A glutamate with a tyrosine, a phenylalanine and a tryptophan for neighbours marks this site on the N-acetylglutamate synthase of an unclassified Kitasatospora. It lies on a surface of β-strands bordered by loops, and the binder is a nanobody. The structures described here are models, and every effect on binding is calculated rather than measured.

The target sequence, which may be one domain of the enzyme: MNPRHLDYDGRRFHAPDGDRRTVAVYHQQDDLVWGEITGGAIRRGWTAGTRQPDGTLAMGYTFVLTTGEVVCGHTRNTPSLTPDGRIRLQETWHRYGPHPTTGTSTIEEITP

The starting nanobody: QVKLQESGGGLVQPGESLTLSCAVSVRGLIFEAMGWYRQAPGKQREMVASISSGGSTSYLDSVKGRFTVSRDNTKNTVKLQMNSLKPEDTAIYYCNAVLAVLSGEIDYWGQGTQVTVSS

Backbone model:
């Protein structure tokens, strides 16, 4: 399967090394990718962006936390495939607002 | 708003003990890590003790055997028992709590409490 042509529509993700109760559901139309995030410390979350010609995702996100705080940022997500064909996204992100910082992380498709 | 409030600081003589406590304003959250940092004048803030949600601990080498960190996940409190205090332990001590947000983390910090060990 070619990572540049991945279809994200209906795929569900969690952070294998983070809070696995948090689930992101992705959707796609052409190069437009968006999603909803809930669970764990996230009361409601959203992401939106585009799949780039090289297959990376350029995404903006907004999380409303159970603390009442609003967290936003952007991420560049680089896809790869696990041995069993699930999507793995390596994220390089930049967070704005009350908790500004940068970092890297990984989210991975949840087995159907 | 998440607020961390330290208590238990003060002025003591060498060899004495203090217990620092920190309360977090929110309930129902499990922080991935809680702990204590300190900063003396002219020095960088350094980690003193950390404890994970599962109870795993880590300590600054110079405090091992003298300091003990503990947490109560039900109350969202973290405590630092400081025994055999030395003048070099003099610093502002800050409570820290780390919240996992999907794959990222948010650090929350208290205002700090002064610990002074007289010479």
């Amino acid at each position: 399967m070619n990572p540049r042509h991945l279809d994200y529509d209906g795929r569900r993700f969690h952070a294998p090394d983070g809070d696995r109760r948090t689930v992101a559901v992705y959707h796609q139309q052409d190069d437009l990718v968006w999603g909803e995030i809930t669970g764990g410390a996230i009361r409601r979350g959203w992401t939106a962006g585009t799949r780039q010609p090289d297959g990376t995702l350029a995404m903006g996100y907004t999380f409303v936390l159970t603390t009442g705080e609003v967290v936003c940022g952007h991420t560049r997500n680089t896809p790869s495939l696990t041995p069993d064909g699930r999507i793995r996204l390596q994220e390089t992100w930049h967070r704005y607002g009350p908790h500004p910082t940068t970092g890297t992380s990984t989210i991975e498709e949840i087995t159907p | 708003q998440v607020k961390l409030q330290e208590s238990g600081g003060g002025l003591v003589q060498p060899g004495e003990s203090l217990t620092l406590s920190c309360a977090v304003s929110v309930r129902g959250l499990i922080f991935e890590a809680m702990g204590w940092y300190r900063q003396a004048p002219g020095k960088q803030r350094e980690m003193v003790a950390s404890i994970s949600s599962g109870g795993s601990t880590s300590y600054l080498d110079s405090v091992k055997g003298r300091f003990t960190v503990s947490r109560d996940n039900t109350k969202n409190t973290v405590k630092l028992q400081m025994n055999s205090l030395k003048p070099e332990d003099t610093a502002i001590y800050y409570c820290n709590a780390v919240l996992a947000v999907l794959s990222g983390e948010i650090d929350y910090w208290g205002q700090g409490t002064q610990v002074t060990v007289s010479s």

Residues are numbered sequentially along each chain, not by an antibody scheme. At the start, CDR3 supplies most of the interface. Binder Leu99, Val101 and Leu102 meet largely nonpolar side chains, Ser103 and the backbone of Glu105 make hydrogen bonds, and Ile106 and Tyr108 lie against target His99. Val2, in the binder's framework, rests on target Thr67. Each variant is made from the running best, initially this design, and compared with it.

The first variant combines L29I in CDR1 with Y108W in CDR3. Binder Leu29 only grazes target Thr66 and Thr67, while Tyr108 hydrogen-bonds to target Glu69 and lies against both that residue and His99. The pair is predicted to impair binding. Ile29 settles on target Thr67 and binder Ile106 gains contact with target Arg95, but Trp108, though still bonded to Glu69, loses His99. The larger ring may fit this spot less well, although the two mutations cannot be judged separately.

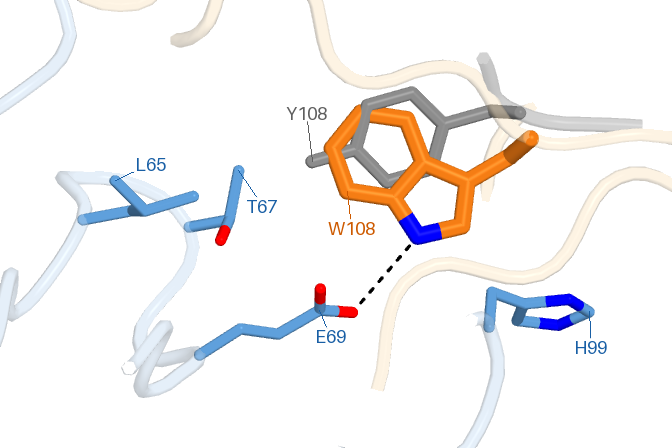
Y108W is shown with the old side chain in gray, the new one in orange, and target Leu65, Thr67, Glu69 and His99 in blue. Dashes in these pictures mark polar contacts in a single prediction; only those that persist from model to model count as bonds in the text.

Y108W appears again, now with E105D. Binder Glu105 makes a backbone hydrogen bond to target Arg95, and Tyr108 engages target Glu69 and His99. The predicted effect is strongly negative, and the nanobody can no longer be placed reliably on the target. That leaves no contacts from which to explain the loss.

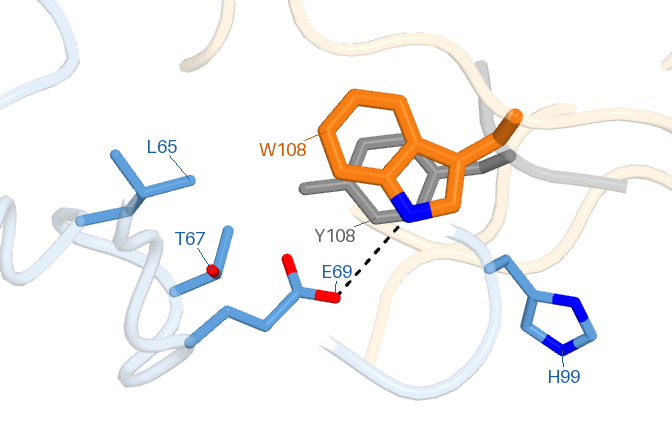
Y108W is drawn beside target Leu65, Thr67, Glu69 and His99.

S103N and I106D alter a serine that hydrogen-bonds to target Glu91 and Ser105 and an isoleucine that leans on target His99. Together they are predicted to impair binding severely, and no dependable model of the complex emerges. A carboxylate in place of a nonpolar contact is a plausible cost, but the asparagine may contribute too.

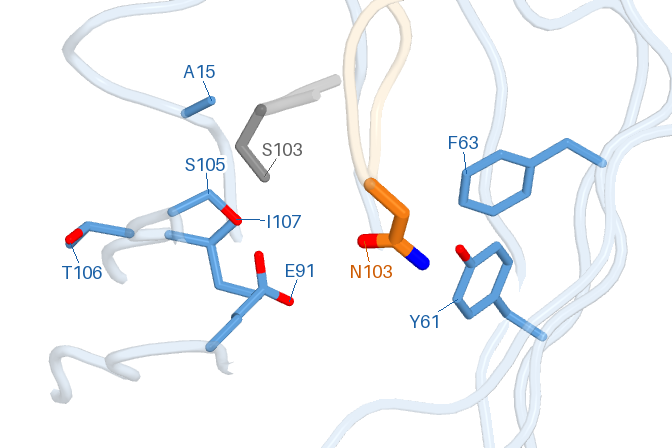
S103N is overlaid on the earlier design's pose, near target Tyr61, Phe63, Glu91 and Ser105.

L102R replaces a CDR3 leucine that touches target Thr22 and Ile107 and shares a backbone hydrogen bond with target Asp19. This mutation is predicted to improve binding, and the variant becomes the running best. Arg102 gives up the backbone bond but keeps both packing partners, adding a hydrogen bond to target Tyr26 and a salt bridge to target Glu91. Its aliphatic stem probably does much of the leucine's work, while its charged tip reaches polar groups that leucine cannot use.

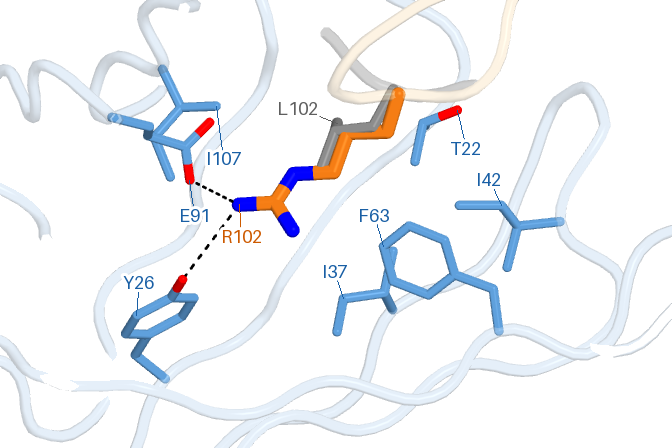
L102R appears among target Thr22, Tyr26, Glu91 and Ile107.

With Arg102 in place, the next variant carries V101Y and I106T. Binder Val101 sits in a nonpolar patch formed by target Ile42, Phe63 and Leu65, and Ile106 contacts target His99. The predicted effect is large and negative, with the binding geometry left uncertain. Tyrosine may be too bulky for the patch, threonine may be too small and polar to stand in for isoleucine, or both.

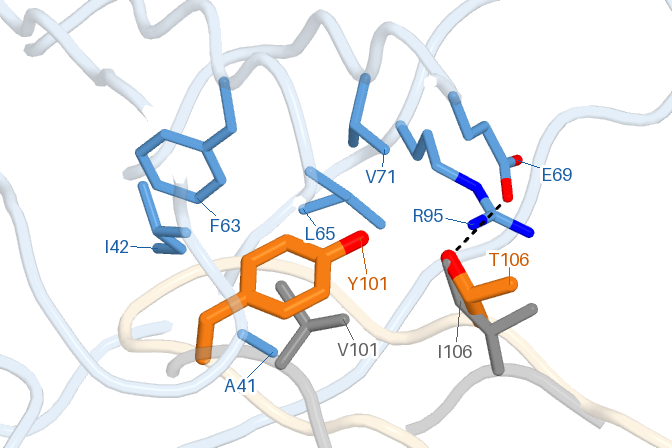
V101Y and I106T are shown with target Ile42, Phe63, Leu65, Glu69 and Arg95.

E105V and Y108E change the binder residue whose backbone bonds to target Arg95 and the ring that meets target Glu69 and His99. They are predicted to impair binding greatly, and the model settles on no trustworthy arrangement. Glu108 would bring a negative charge close to target Glu69, so repulsion is a reasonable suspicion, though the valine's share is unknown.

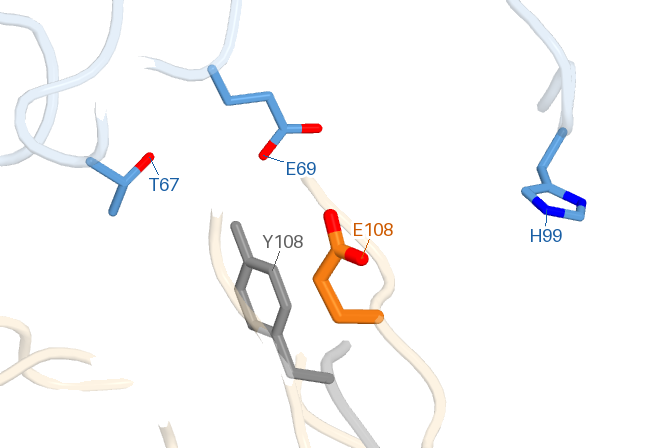
Y108E is drawn with target Thr67, Glu69 and His99.

V101A shortens the valine that contacts target Ile42, Phe63 and Leu65, while R102L returns leucine to the position paired with target Tyr26 and Glu91. For this combination the predicted effect is strongly negative. Ala101 holds no lasting contact. Leu102 lies against target Thr22, Ile37, Phe63 and Ile107 without the arginine's polar bonds, and binder Ser103 gains a backbone bond to target Arg95. The loss exceeds the earlier gain from arginine, which suggests that the valine's bulk matters as well.

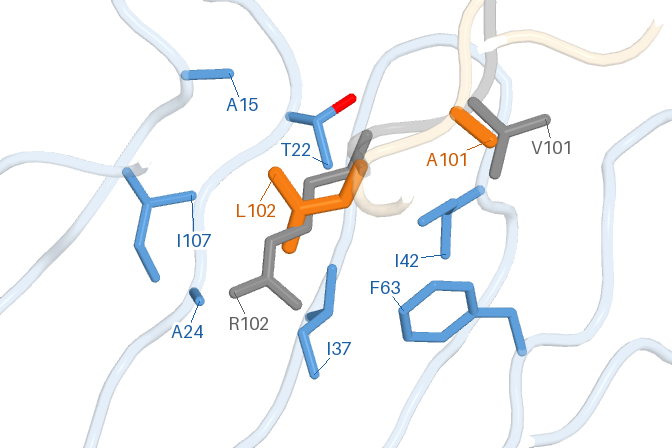
R102L and V101A appear with target Thr22, Ile37, Ile42, Phe63 and Ile107.

In the running best, binder Leu29 rests on target Thr67, and L29N swaps it for a polar residue of similar size. The predicted effect is neutral, so the mutation is not kept. Asn29 has no persistent partner on the target, implying that the leucine's contact is worth little. Binder Ile106 meanwhile picks up target Arg95.

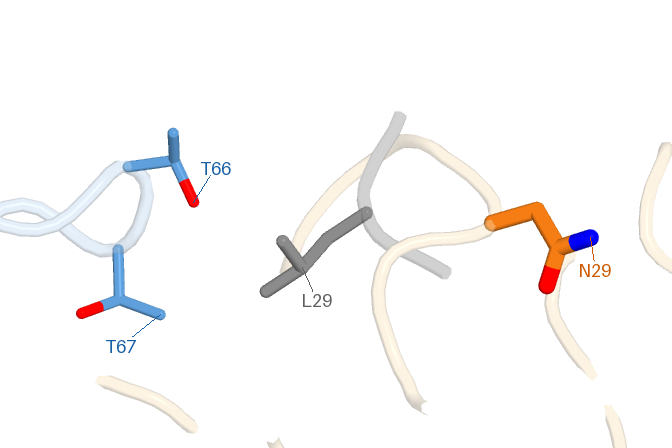
L29N is shown next to target Thr66 and Thr67.

L29F puts an aromatic ring in place of the same leucine beside target Thr67. Predicted binding is essentially unchanged, and leucine stays. Phe29 touches the same threonine and nothing new, so extra nonpolar surface seems to find no use at this loop.

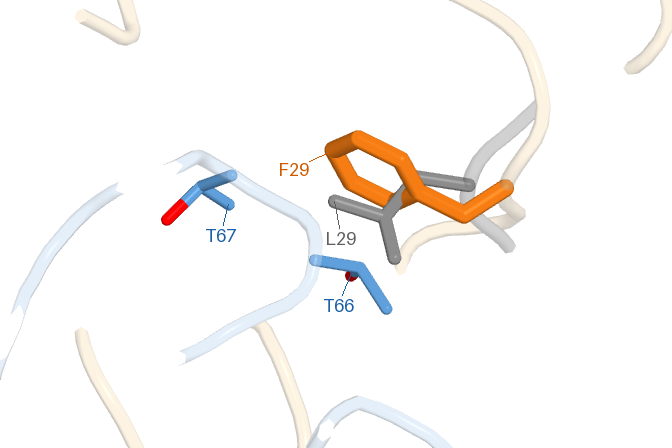
L29F is drawn alongside target Thr66 and Thr67.

Y108R, made alone, replaces the binder tyrosine that bonds to target Glu69 and lies against His99. It is predicted to impair binding severely, and no reliable placement of the nanobody remains. Arginine might seem a natural partner for the glutamate, but opposite charge is apparently no substitute for a flat ring with a well-positioned hydroxyl.

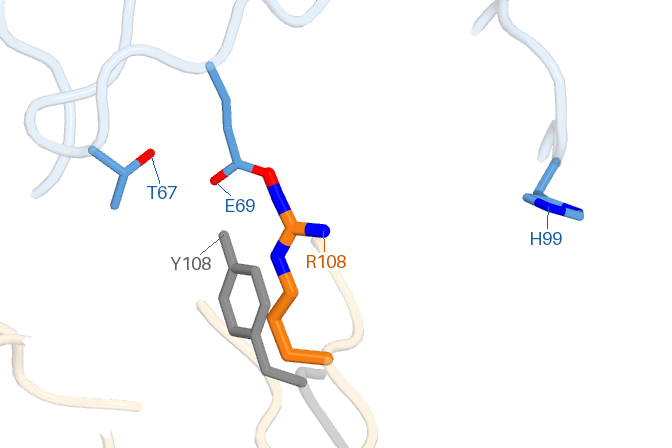
Y108R appears with target Thr67, Glu69 and His99.

S103F and Y108T come together. In the running best, binder Ser103 only brushes target Glu91 and Ser105, whereas Tyr108 retains its hold on target Glu69 and His99. The predicted effect is strongly negative. Phe103 nestles among target Tyr61, Phe63, Thr75, Glu91 and Trp93, but Thr108 makes no stable contact. Target Phe63 also trades binder Val101 for Arg102, which leaves target Thr22. Losing Tyr108 may outweigh whatever the new ring provides, a reminder that added contacts need not mean a better design.

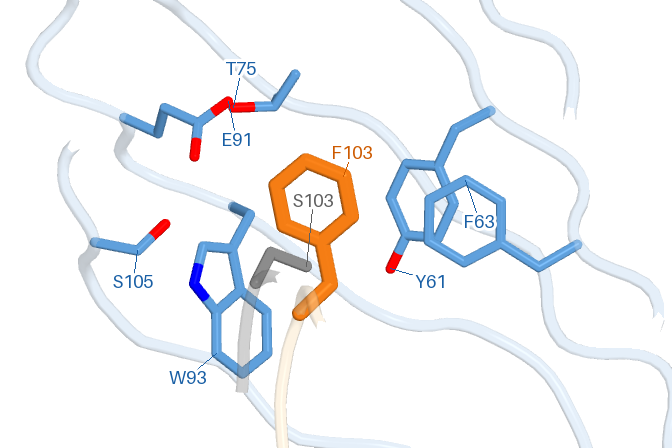
S103F is shown among target Tyr61, Phe63, Thr75, Glu91 and Trp93.

I106Q exchanges the branched hydrocarbon against target His99 for a flexible amide. This single mutation is predicted to impair binding greatly. Gln106 forms a hydrogen bond to target Glu69, but binder Glu105 loses its backbone bond to target Arg95, and binder Tyr108 parts from His99. The isoleucine probably helps position its neighbours, a service that the new hydrogen bond does not replace.

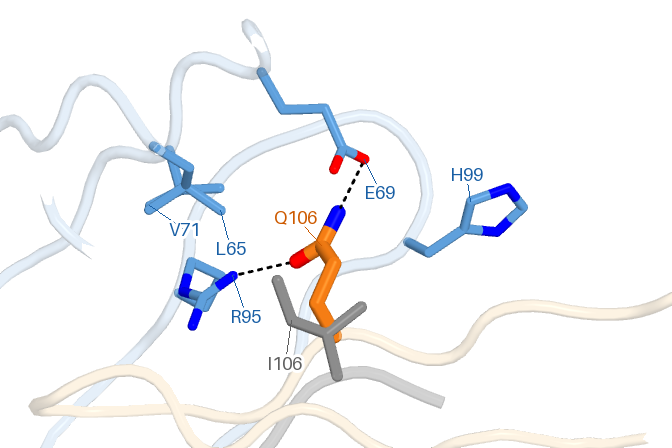
I106Q is drawn with target Leu65, Glu69, Val71, Arg95 and His99.

I106H offers an imidazole ring at the same contact with target His99. The predicted effect is again large and negative, this time without a credible structure for the complex. Taken with the glutamine result, it suggests that the position needs isoleucine's nonpolar character, its branched shape, or both.

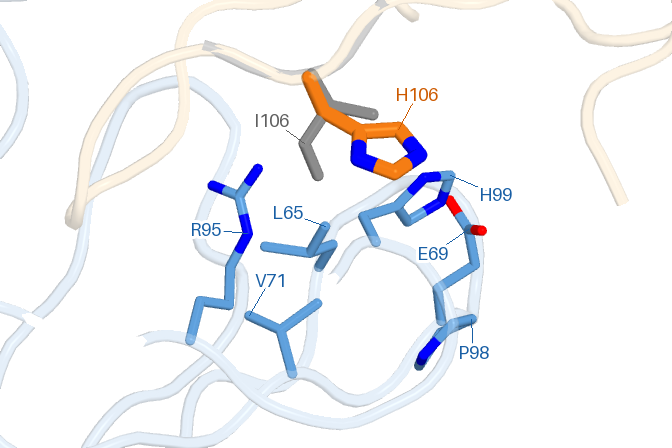
I106H is laid onto the earlier design's pose, beside target Glu69, Val71, Arg95 and His99.

E105W introduces a bulky aromatic side chain where binder Glu105 reaches target Arg95 through the backbone. Binding is predicted to stay about the same, and the running best is retained. Trp105 preserves the backbone bond, and binder Ser103 regains its hydrogen bonds to target Glu91 and Ser105. Tolerance of so different a residue suggests that this side chain points away from the target.

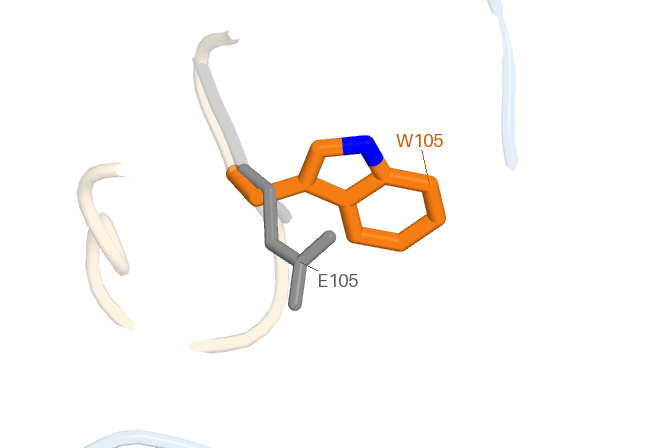
E105W is shown with no target residue near enough to be drawn.

R102N shortens the binder arginine that touches target Thr22 and Ile107 and bonds to target Tyr26 and Glu91. The mutation is predicted to impair binding sharply. Asn102 contacts only target Thr22 and Phe63. Polarity alone appears insufficient here, since the small amide has neither arginine's reach and charge nor leucine's nonpolar surface.

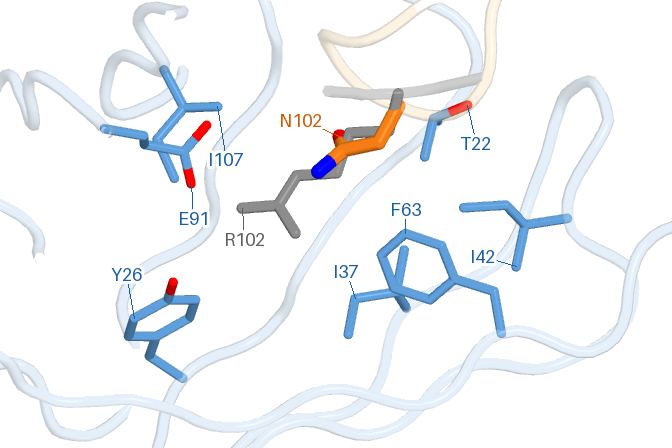
R102N appears amid target Thr22, Tyr26, Phe63, Glu91 and Ile107.

L29Q and S103Y change the leucine on target Thr67 and the serine that lightly contacts target Glu91 and Ser105. The predicted effect is positive, and both mutations join Arg102 in the running best. Gln29 hydrogen-bonds to target Thr66. Tyr103 fits against target Tyr61, Phe63, Glu91 and Trp93, hydrogen-bonds to that glutamate, and makes a backbone bond to target Arg95.

The neighbouring binder residues adjust as well. Gly104 gains a backbone bond to target Arg95, Ile106 packs against that arginine, and Val101 exchanges target Phe63 and Leu65 for Ala41. Tyrosine seems well matched to an aromatic hollow containing a carboxylate, with a ring for the walls and a hydroxyl for the charge. Its contribution cannot, however, be separated from that of Gln29.

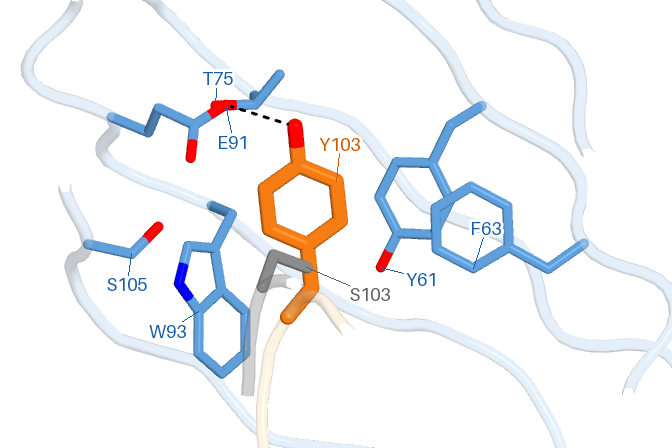
S103Y is drawn among target Tyr61, Phe63, Thr75, Glu91 and Trp93.

R102Y acts on a binder arginine that, in the new running best, simply rests on target Thr22, without its earlier salt bridge. The change is predicted to impair binding. Tyr102 spreads over target Thr22, Ile37, Ile42, Phe63 and Ile107, while binder Val101 loses target Ile42. The ring may be gaining its contacts at its neighbour's expense.

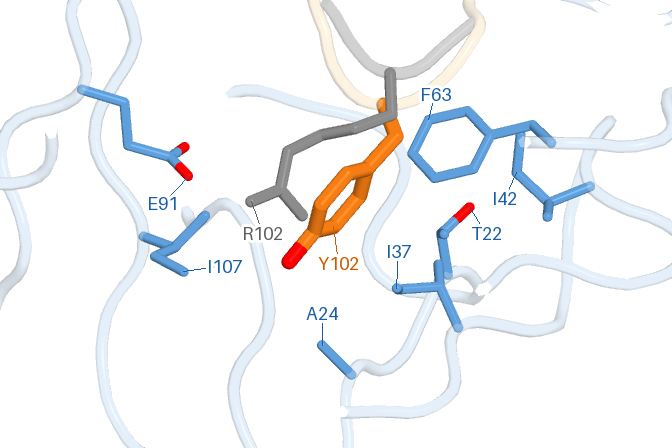
R102Y is shown with target Thr22, Ile37, Ile42, Phe63 and Ile107.

A100M lengthens a CDR3 alanine that scarcely reaches target Ala41. Its predicted effect is strongly negative. The nanobody adopts a different orientation, with Met100 against target Trp93 and Thr101. A likely reading is that the previous arrangement has no room for a long side chain here.

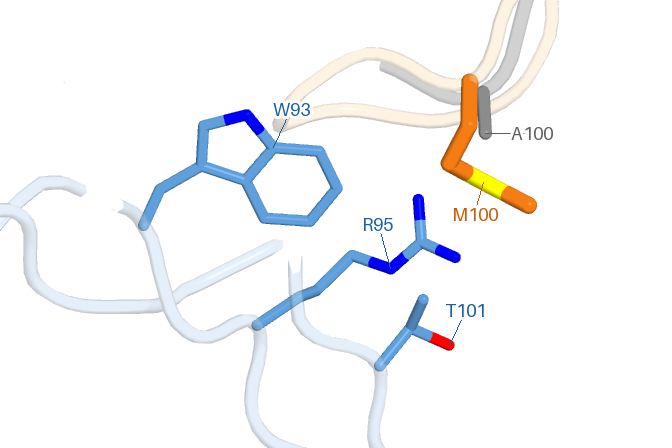
A100M appears with the old binder laid onto the new pose, near target Trp93, Arg95 and Thr101.

Q29T and A100G replace the glutamine bonded to target Thr66 and the alanine that skims target Ala41. The pair is predicted to improve binding and becomes the running best. Thr29 hydrogen-bonds to both the backbone and the side chain of target Thr66 and rests on Thr67, while Gly100 remains in only marginal contact with Ala41. The compact threonine may suit this polar loop, and glycine may let CDR3 bend more easily. Either could account for the gain.

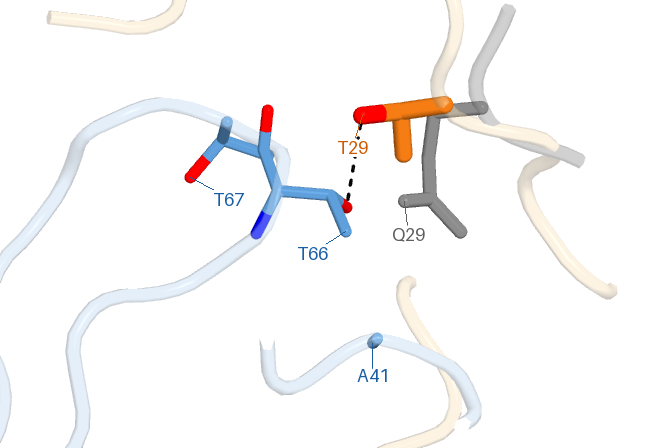
Q29T is drawn beside target Ala41, Thr66 and Thr67.

This variant is the best overall, differing from the start by L29T, A100G, L102R and S103Y. Its interface is modelled with confidence, and it is predicted to bind far better than the starting nanobody.

The final sequence: QVKLQESGGGLVQPGESLTLSCAVSVRGTIFEAMGWYRQAPGKQREMVASISSGGSTSYLDSVKGRFTVSRDNTKNTVKLQMNSLKPEDTAIYYCNAVLGVRYGEIDYWGQGTQVTVSS

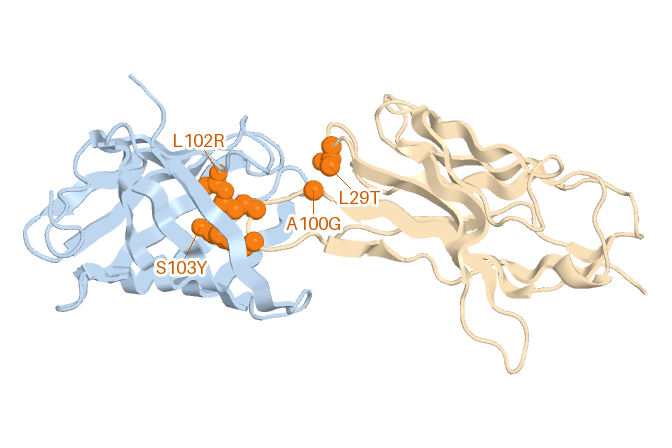
The whole final complex is shown with the target in pale blue, the binder in pale orange, and the side chains that differ from the start as orange spheres.

The predictions favor a binder whose CDR3 carries the interface. The clearest evidence, from single mutations, supports arginine at binder position 102 beside target Thr22, isoleucine at 106 against target Arg95 and His99, and tyrosine at 108 against target Glu69 and His99. Paired mutations support a compact nonpolar residue such as valine at 101, and tyrosine at 103 in the aromatic hollow around target Glu91. They also support glycine at 100 together with threonine at 29, an otherwise tolerant CDR1 position facing target Thr66 and Thr67. The backbone of binder residues 103 to 105 should stay within reach of target Arg95, although the side chain at 105 can be as different as glutamate and tryptophan.

The predictions disfavor a long side chain at binder position 100, a short amide or an aromatic ring at 102, and polar residues at 106. Every variant that replaces binder Val101 or Tyr108 also fares worse. On this target, a new contact tends to be favored only when the main existing CDR3 anchors survive it.